The starting design was an antibody Fv modelled against a UTRA domain-containing protein from Hyphomicrobiales.

Target sequence: MPVEIDRPVAGDEVVLLERTTPQRYREWLIALTGGIEGVPAEIRNRIPAPEEELKTLLARMLPGDELWLARSRRFEPTALIGNRGIAVVRNGHAVWYRIGMHH

Starting design: VH: EVQLVQSGAEVKKPGSSVKVSCKASGGTLSSVGFNWVRQAPGQGLEWMGGILRFLGVSNYAQKFQGRVTITADESTSTAYMELSSLRSEDTAVYFCARLFFPGHKWYEIWGQGTMVTVSS VL: QSVLTQPPSASGTPGLRVTISCSGSSSNIGKGTVNWYQHLPGTAPKLLIHSNNKRPSGVPDRFSGSKSGTSASLAISGLQSEDEADYYCAASQYLFLKEVFGGGTKLTVL

Structure prediction before any mutation:
């Protein structure tokens, strides 16, 4: 059974950064890993499409909802505090959040 | 302070399987991913495989393809490595490592190691 | 038999500089990046250098790494007695999703 990793949040629990898409979110996380070169060819075909990876989060969206890059309110990455992720935003407020990277 | 605590030493018979756990304490598991490395007595370090959660992908060294499975359980902050069809040459200390990327710098935390002895 | 070749041993004098070489191929070092690990027997390995030449927090700046073509080098300046350890290079493509280790170098501080 897949473990639910999408959590409901109040709008002030995360800081919204910018509107995004599943593909741009994946690229953002890859960029945060310090400039990793392209994915090896033998692995590339086994990586789910970005939309498939986010399938359960996307299923929570209603018409008019947006996807936003976001971070935790407490955020000191060099002290290993906080996280970055992707939020479903409804009427200007985050309602669901998935952590993509803990610091 | 985050620590990785691995399951205890195991003695296994040839042909059986072992599942080593690696639990993050004092923090969460959902970092970039987990890496598994072993060291047989008198030998160097040997990469076994790893998993990247944010990409939904795992990969294994060719030597272990078909015998190793690496998984993670976010709800318990625990990573697992299962090695099947054990042989005496699988006797080794098995390490897990967790990767972090604070400010584009790679940071790793390693577990204490788990001795697995395979003997008849 | 390791995919990456390191000298089995090296020695250095306290206060001076030592280098440890790592030789690979176009299929590993040539198209990936190199990490270096310090390993004291009985303990867990410690990451010293990642992405060819970058140090994680807490690693002294007397450790430095470089990569050229299909080879890499770890340099330790201001050598200290506690630097006596085994040192491993590793070639990675996309973090740890494709990684191979060198055979290791036992460094003795004389």
């Amino acid at each position: 059974m897949p473990v639910e990793i999408d959590r409901p949040v109040a709008g002030d629990e995360v800081v919204l950064l910018e509107r995004t898409t599943p593909q741009r979110y994946r690229e953002w996380l890859i960029a945060l890993t310090g400039g990793i070169e392209g994915v090896p060819a033998e692995i590339r075909n086994r990586i789910p499409a970005p939309e498939e990876e986010l399938k359960t989060l996307l299923a929570r969206m209603l018409p008019g909802d947006e996807l936003w890059l976001a971070r935790s309110r407490r955020f000191e990455p060099t002290a290993l505090i906080g996280n970055r992720g992707i939020a479903v935003v409804r009427n200007g407020h985050a309602v669901w959040y998935r952590i993509g990277m803990h610091h | 302070e985050v620590q990785l605590v691995q399951s205890g030493a195991e003695v296994k018979k040839p042909g059986s399987s072992v599942k080593v756990s690696c639990k993050a304490s004092g923090g969460t598991l959902s970092s970039v991913g987990f890496n598994w490395v072993r060291q047989a007595p008198g030998q160097g370090l040997e990469w076994m495989g790893g998993i990247l959660r944010f990409l939904g992908v795992s990969n294994y060294a060719q030597k272990f393809q078909g015998r190793v499975t690496i998984t993670a359980d976010e709800s318990t902050s625990t990573a697992y490595m299962e090695l099947s069809s054990l042989r005496s040459e699988d006797t080794a200390v098995y390490f897990c490592a967790r990767l972090f990327f604070p400010g584009h710098k790679w940071y790793e935390i390693w577990g204490q190691g788990t001795m697995v002895t395979v003997s008849s | 038999q390791s995919v990456l070749t390191q000298p089995p041993s090296a020695s250095g004098t306290p206060g001076l500089r030592v280098t440890i070489s790592c030789s690979g191929s176009s299929s590993n070092i040539g198209k990936g990046t190199v990490n270096w690990y310090q390993h004291l027997p009985g303990t867990a390995p410690k990451l010293l250098i990642h992405s060819n030449n970058k140090r994680p927090s807490g690693v002294p700046d007397r450790f430095s790494g470089s990569k050229s073509g299909t080879s890499a080098s770890l340099a330790i300046s201001g050598l200290q007695s506690e630097d006596e350890a085994d040192y491993y290079c590793a070639a990675s493509q996309y973090l740890f999703l494709k990684e191979v280790f060198g055979g290791g170098t036992k460094l003795t501080v004389l």

Nothing was measured in a laboratory; all structures and outcomes were computed. Numbering runs sequentially along each chain. H: and L: mark the binder's heavy and light chains, and unprefixed residues belong to the target.

CDR-H2 lay against helical parts of the target, with H:Phe54 on Leu29, Ile30 and Thr33, H:Leu55 on Arg26, Ile30 and Ile47, and H:Val57 on Arg46 and Ile47. H:Asn59 and the backbone of H:Ser58 hydrogen-bonded to Arg46. CDR-H3 reached Leu32, Thr33, Leu80 and His103. From CDR-L3, L:Tyr94 covered the loop residues Ile36, Val39 and Pro40, while L:Leu95 met Thr33 and Ile36.

Each mutant was made from, and compared with, the best design up to that point, called the parent sequence.

## Mutant 1

H:F101H + L:L95S was predicted to bind more weakly than the parent sequence. H:Phe101 and L:Leu95 had both rested on Thr33, and the leucine also on Ile36. In a shifted pose, the histidine met Leu80 and the serine Val39. Stripping nonpolar cover from Thr33 and Ile36 probably cost more than new contacts with Leu32 and Met101 repaid.

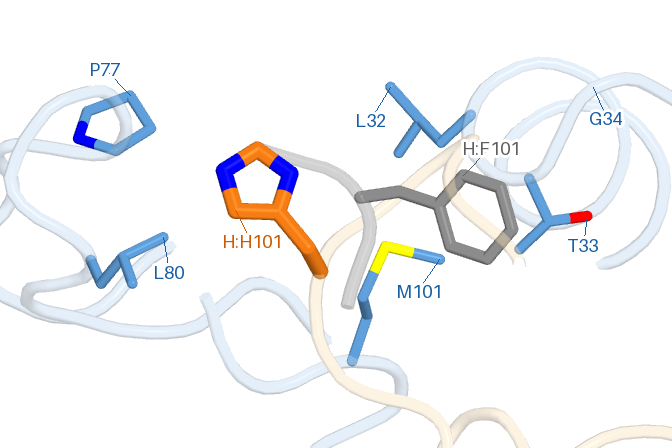
H:F101H near Thr33 and Leu80, with the old side chain gray, the new one orange and target residues blue. Here and below, any dashes link polar atoms that lie close in one sampled model; only those that persist from model to model count as bonds in the text.

## Mutant 2

The computed verdict on H:S30T + L:L97G was sharply reduced binding. H:Ser30, in CDR-H1, had only grazed Ile99 and His102, and L:Leu97 had brushed Ile43. The mutant could not be placed reliably on the target. Such slight contacts did not explain the loss, although glycine may have loosened CDR-L3.

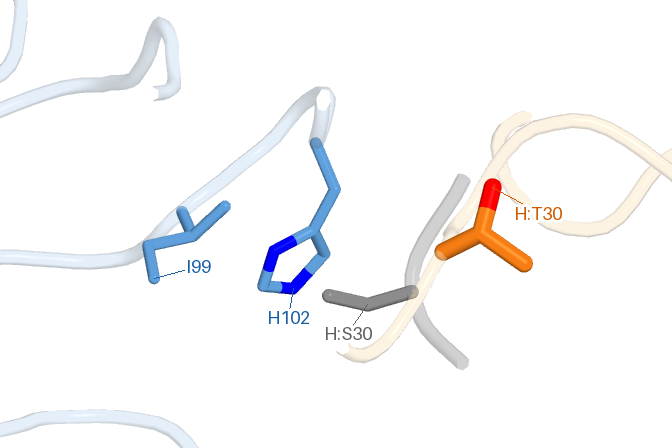
H:S30T beside Ile99 and His102.

## Mutant 3

H:G56K + L:L95V looked like a step backward in the model. Where H:Gly56 had scarcely reached the target, lysine formed salt bridges with Glu4 and Glu53 and lay against Pro48. The shorter L:Val95, however, lost Thr33 and Ile36, and H:Val57 traded Ile47 for Ile43. Exposed salt bridges often yield little because they compete with water, and these may not have offset the lost packing.

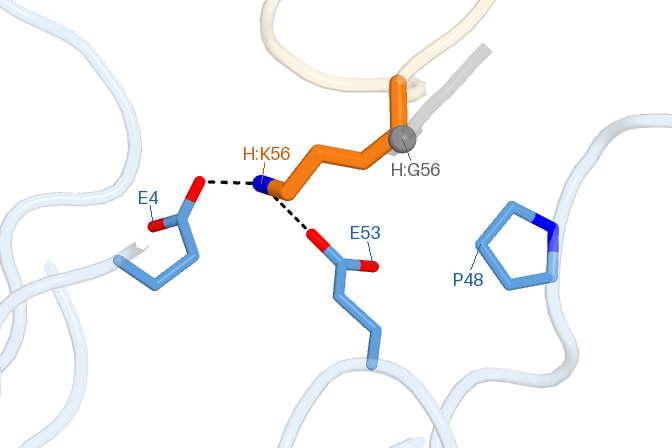
H:G56K with Glu4, Pro48 and Glu53.

## Mutant 4

H:V57W + L:Y94L was expected to bind far more weakly than the parent sequence. H:Val57 had fitted against Arg46 and Ile47, and the L:Tyr94 ring had spanned Ile36, Val39 and Pro40. No dependable pose emerged. Tryptophan may have crowded the first site, or leucine covered too little of the second.

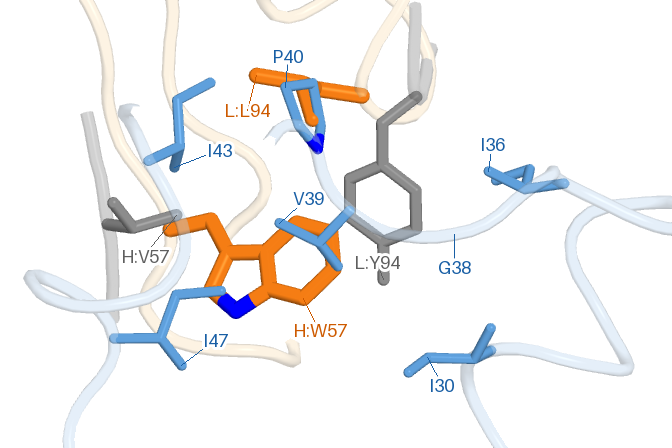
L:Y94L and H:V57W laid onto the parent's pose, near Ile36, Val39, Pro40 and Ile47.

## Mutant 5

For H:H104G + H:Y107L, the prediction was reduced binding. These CDR-H3 rings had leaned on Leu32 and Leu80 respectively, and neither replacement kept a steady contact. Both target leucines thus lost a partner, which new contacts with His102 and Ile43 elsewhere apparently did not make good.

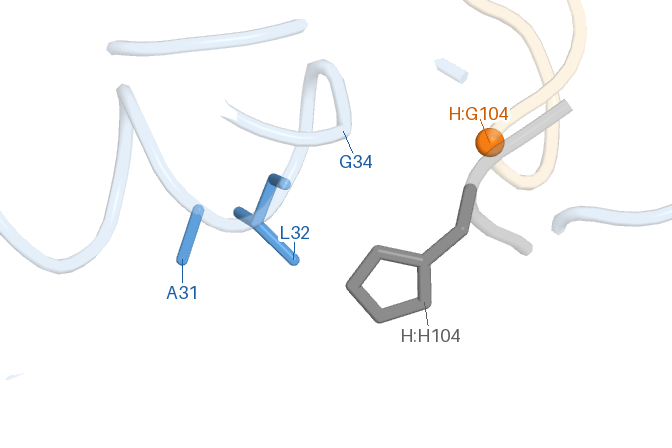
H:H104G near Ala31, Leu32 and Gly34.

## Mutant 6

L:Y94E + L:K98I came out as a large step backward in predicted binding. L:Lys98 had made no lasting contact, whereas L:Tyr94 had covered a nonpolar patch. The mutant's placement was uncertain. Glutamate is costly to bury against Ile36, Val39 and Pro40, making it the likelier cause, though it was not tested alone.

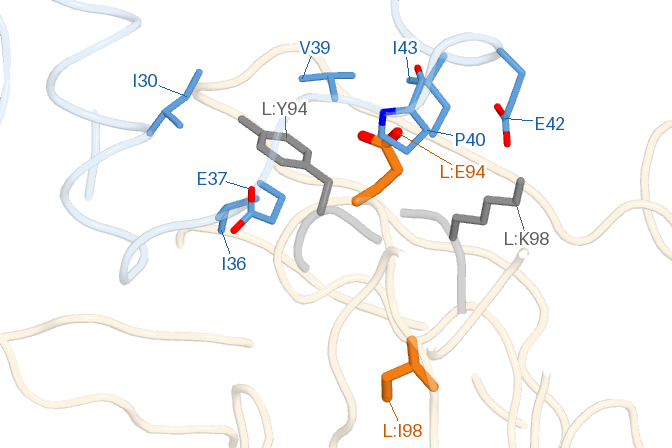
L:Y94E and L:K98I laid onto the parent's pose, near Ile36, Glu37, Val39 and Pro40.

## Mutant 7

H:N59F + L:L97Q was modelled as binding much more weakly than the parent sequence. H:Asn59 had touched Ile43 and hydrogen-bonded to Arg46, a bond that a phenylalanine side chain cannot make. Glutamine meanwhile put a polar group where L:Leu97 had skimmed Ile43. With no trustworthy pose, the lost bond remained only a plausible explanation.

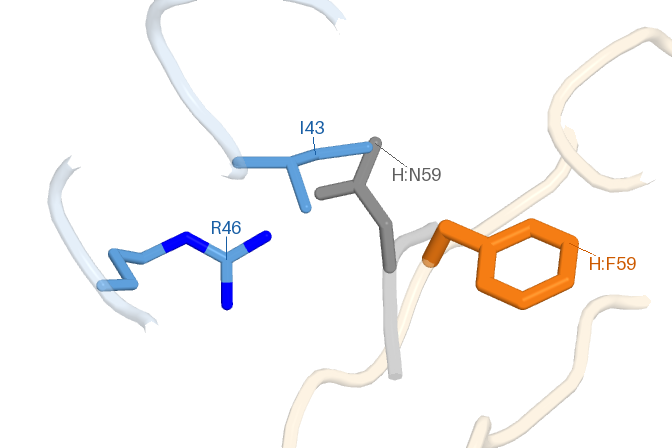
H:N59F beside Ile43 and Arg46.

## Mutant 8

The computed result for H:F54Y + H:N59M was severely reduced binding, and the model settled on no clear pose. Tyrosine added a hydroxyl to a ring that had nestled among Leu29, Ile30 and Thr33, where it may have lacked room or a partner. Methionine again removed the amide that had bonded to Arg46.

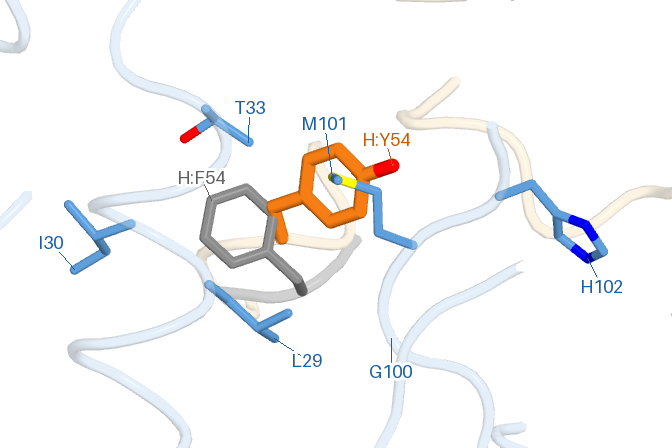
H:F54Y among Leu29, Ile30 and Thr33.

## Mutant 9

In the model, H:T28R + L:L95Y was a setback. H:Thr28 had hardly touched His102, whereas arginine lay against it and formed a hydrogen bond. Tyrosine kept the contacts of L:Leu95 with Thr33 and Ile36. The contacts alone did not account for the decline; the rigid ring may have fitted less well than leucine.

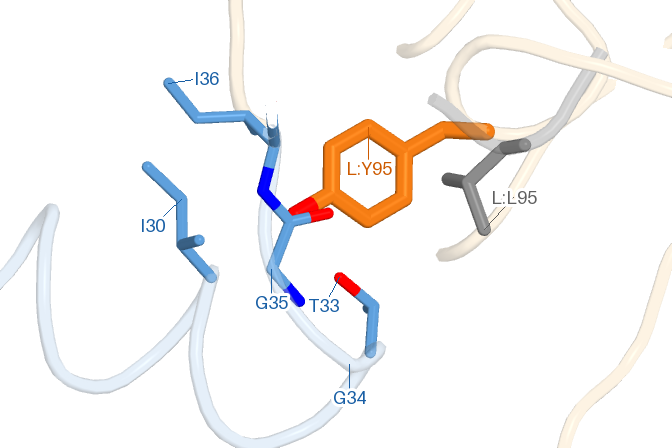
L:L95Y beside Thr33 and Ile36.

## Mutant 10

H:F100Y + H:F101R was predicted to bind more strongly than the parent sequence. H:Phe100 had rested on His103, while tyrosine lightly touched Leu80, His102 and His103. H:Arg101 kept the packing on Thr33 and added a hydrogen bond to its backbone. Arginine's aliphatic stem and polar tip can do both jobs, which may have helped, though neither change was isolated. This mutant became the parent sequence.

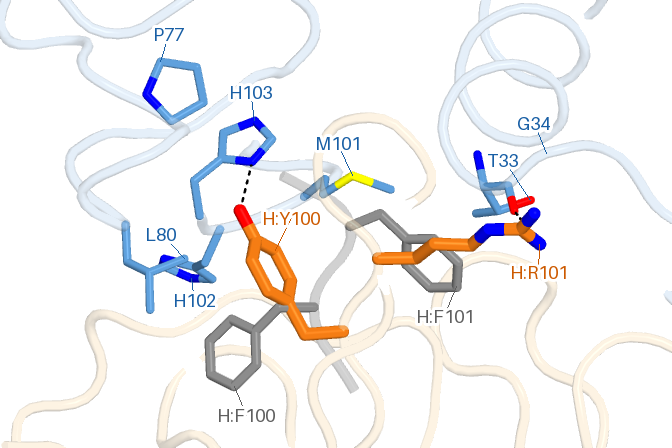
H:F101R and H:F100Y with Thr33, Leu80, His102 and His103.

## Mutant 11

The predicted verdict on H:L52V + H:G103K was essentially unchanged binding. Shortening H:Leu52 in CDR-H2 removed a faint contact with Ile36, and lysine only brushed Leu32 where H:Gly103 had made no steady contact. Little was traded either way, and the parent sequence was kept.

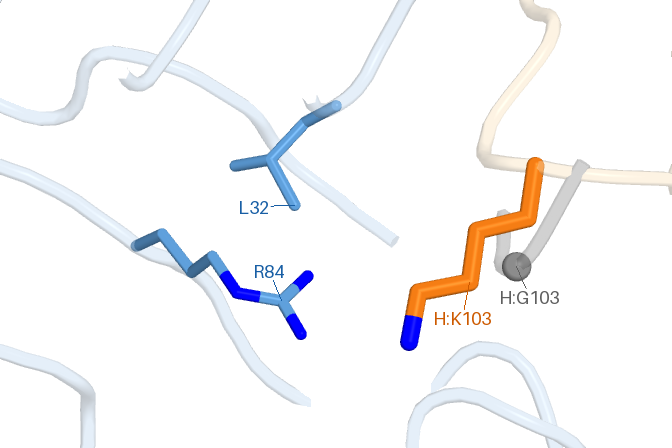
H:G103K near Leu32 and Arg84.

## Mutant 12

H:L52V + L:F96G looked like an improvement in the model. Valine again gave up the faint Ile36 contact, and neither phenylalanine nor glycine at L:96 engaged the target. Next door, however, L:Tyr94 gained a hydrogen bond to the Gly38 backbone. Glycine may have let CDR-L3 settle, although a contribution from valine could not be excluded. Both changes were carried forward.

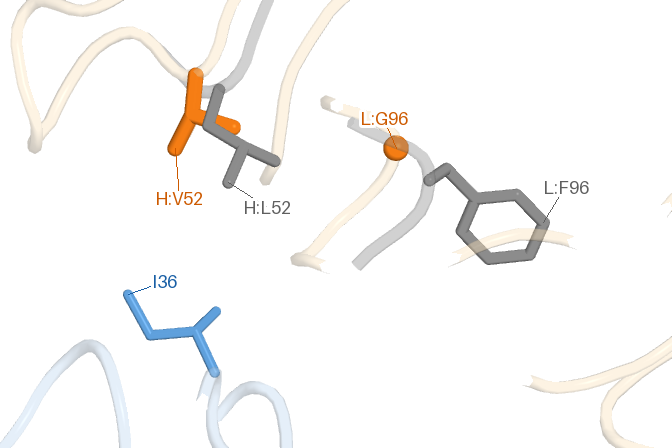
H:L52V and L:F96G shown with Ile36.

## Mutant 13

H:S58F + H:G103K was expected to bind far more strongly than the parent sequence. H:Phe58 simply kept serine's backbone bond to Arg46. H:Gly103 had by now been grazing Leu32; lysine hydrogen-bonded to the Ala31 backbone, bonded main chain to main chain with Leu32, and lay across Thr33 and Gly34. Its positive charge plausibly suited the exposed carbonyls at this helix end.

Elsewhere, H:Val32 gained Met101, H:Arg53 formed a salt bridge with Glu4, and framework H:Ala72 made a backbone bond with Val3. The same lysine had done little in mutant 11, so the gain probably depended on H:Phe58 or the changed background. This became the parent sequence.

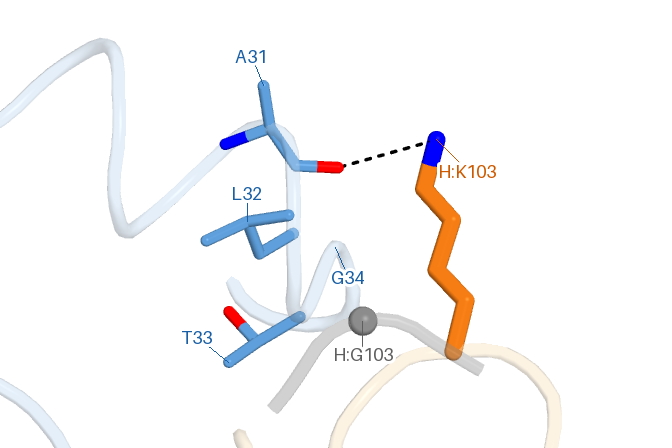
H:G103K with Ala31, Leu32, Thr33 and Gly34, the old binder laid onto the new pose.

## Mutant 14

For H:F54L + L:L95F, the model returned greatly reduced binding and no credible pose. The pair swapped ring and branched side chains at two sites flanking Thr33. Leucine may have underfilled the space by Leu29 and Ile30, while phenylalanine, like tyrosine before it, may have fitted poorly by Ile36.

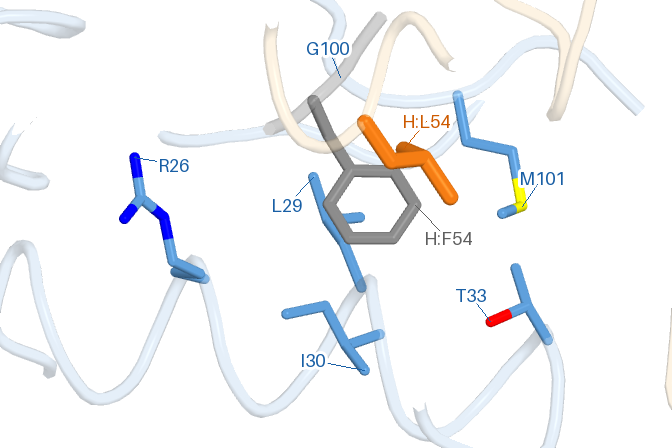
H:F54L among Leu29, Ile30 and Thr33.

## Mutant 15

H:Y100L + H:K103Y proved a major step backward in predicted binding. In the parent sequence, H:Tyr100 had come to span Leu80, Met101, His102 and His103; leucine held none of them. H:Tyr103 abandoned lysine's bonds to Ala31 and Leu32 for contacts with Pro77 and Thr78. H:Arg98 also lost its bond to the His103 backbone. H:Arg101 regained Thr33, but CDR-H3 appeared to have lost two anchors.

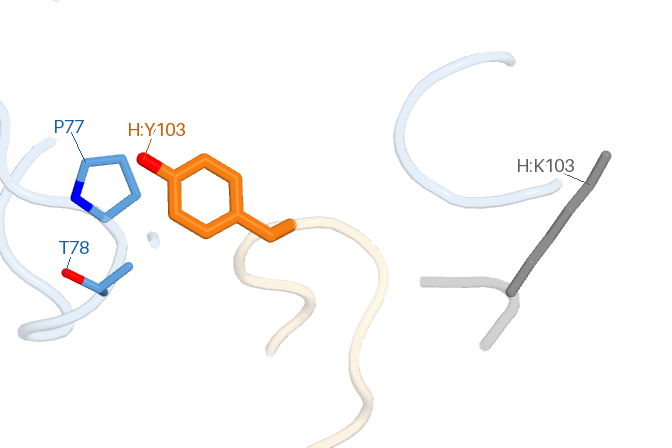
H:K103Y with Pro77 and Thr78, the old binder laid onto the new pose.

## Mutant 16

H:S31Y + L:L97R was predicted to bind far more weakly than the parent sequence, with no well-defined pose. H:Ser31 had hydrogen-bonded to the His102 backbone, a close approach that bulky tyrosine probably could not reproduce. Arginine also brought charge to where L:Leu97 had skimmed nonpolar Ile43. Either could have been responsible.

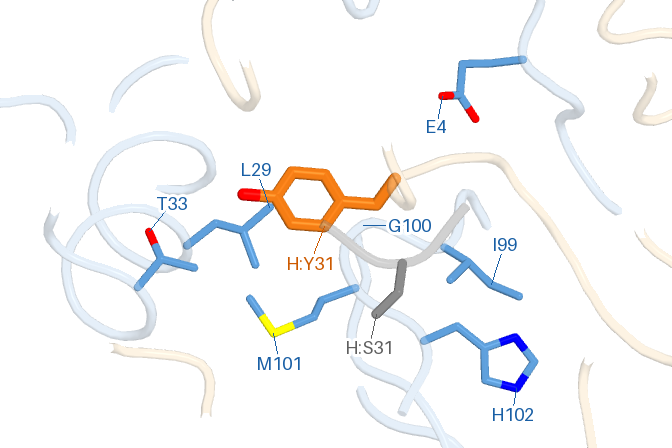
H:S31Y laid onto the parent's pose, near Ile99, Met101 and His102.

## Mutant 17

The computed verdict on H:V32F + H:L55I was reduced binding. Phenylalanine kept valine's contacts with Thr33 and Met101, and isoleucine kept Arg26 and Ile47 while adding Ile30. Yet the bonds from H:Ser31 to His102 and from H:Ala72 to Val3 disappeared. The altered shapes may have nudged the heavy chain out of alignment with those backbone groups.

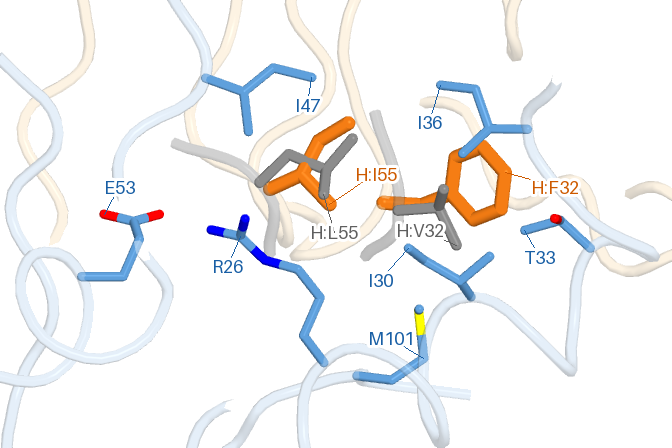
H:L55I and H:V32F with Arg26, Ile30, Thr33, Ile47 and Met101.

## The resulting design

The best design was mutant 13, carrying H:L52V + H:S58F + H:F100Y + H:F101R + H:G103K + L:F96G. It was predicted to bind far more strongly than the start, through a confidently modelled interface.

Final sequence: VH: EVQLVQSGAEVKKPGSSVKVSCKASGGTLSSVGFNWVRQAPGQGLEWMGGIVRFLGVFNYAQKFQGRVTITADESTSTAYMELSSLRSEDTAVYFCARLYRPKHKWYEIWGQGTMVTVSS VL: QSVLTQPPSASGTPGLRVTISCSGSSSNIGKGTVNWYQHLPGTAPKLLIHSNNKRPSGVPDRFSGSKSGTSASLAISGLQSEDEADYYCAASQYLGLKEVFGGGTKLTVL

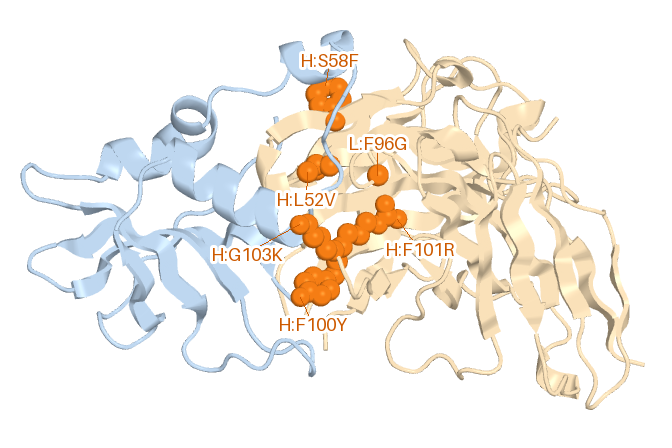
The final complex, with the target pale blue, the binder pale orange and side chains that differ from the start as orange spheres.

## What the target wanted

Because changes came in pairs, single-position preferences remained inferences. The predictions favored closely fitted nonpolar cover across the target's helices and adjoining loop: phenylalanine at H:54 for Leu29, Ile30 and Thr33, leucine at H:55 and valine at H:57 for Ile47, valine at H:32 for Thr33 and Met101, leucine at L:95 for Thr33 and Ile36, and tyrosine at L:94 for Ile36 to Pro40. Aromatic rings at H:100 and H:107 suited Leu80 and its surroundings.

Around this core they favored well-placed polar groups: asparagine at H:59 for Arg46, serine at H:31 for the His102 backbone, arginine at H:53 for Glu4, and lysine at H:103 for the helix end at Ala31 and Leu32. H:Phe58, H:Arg101, H:Val52 and L:Gly96 accompanied gains without steady side-chain contacts in the final model.

The predictions argued against resizing the core side chains, putting charge on the Ile36 patch, and replacing small hydrogen-bonding residues with bulky ones. Every mutant that altered L:Leu95 or L:Leu97 also fared worse, even though the latter hardly touched the target. New salt bridges or hydrogen bonds at the rim did not rescue mutants in which the core had been altered.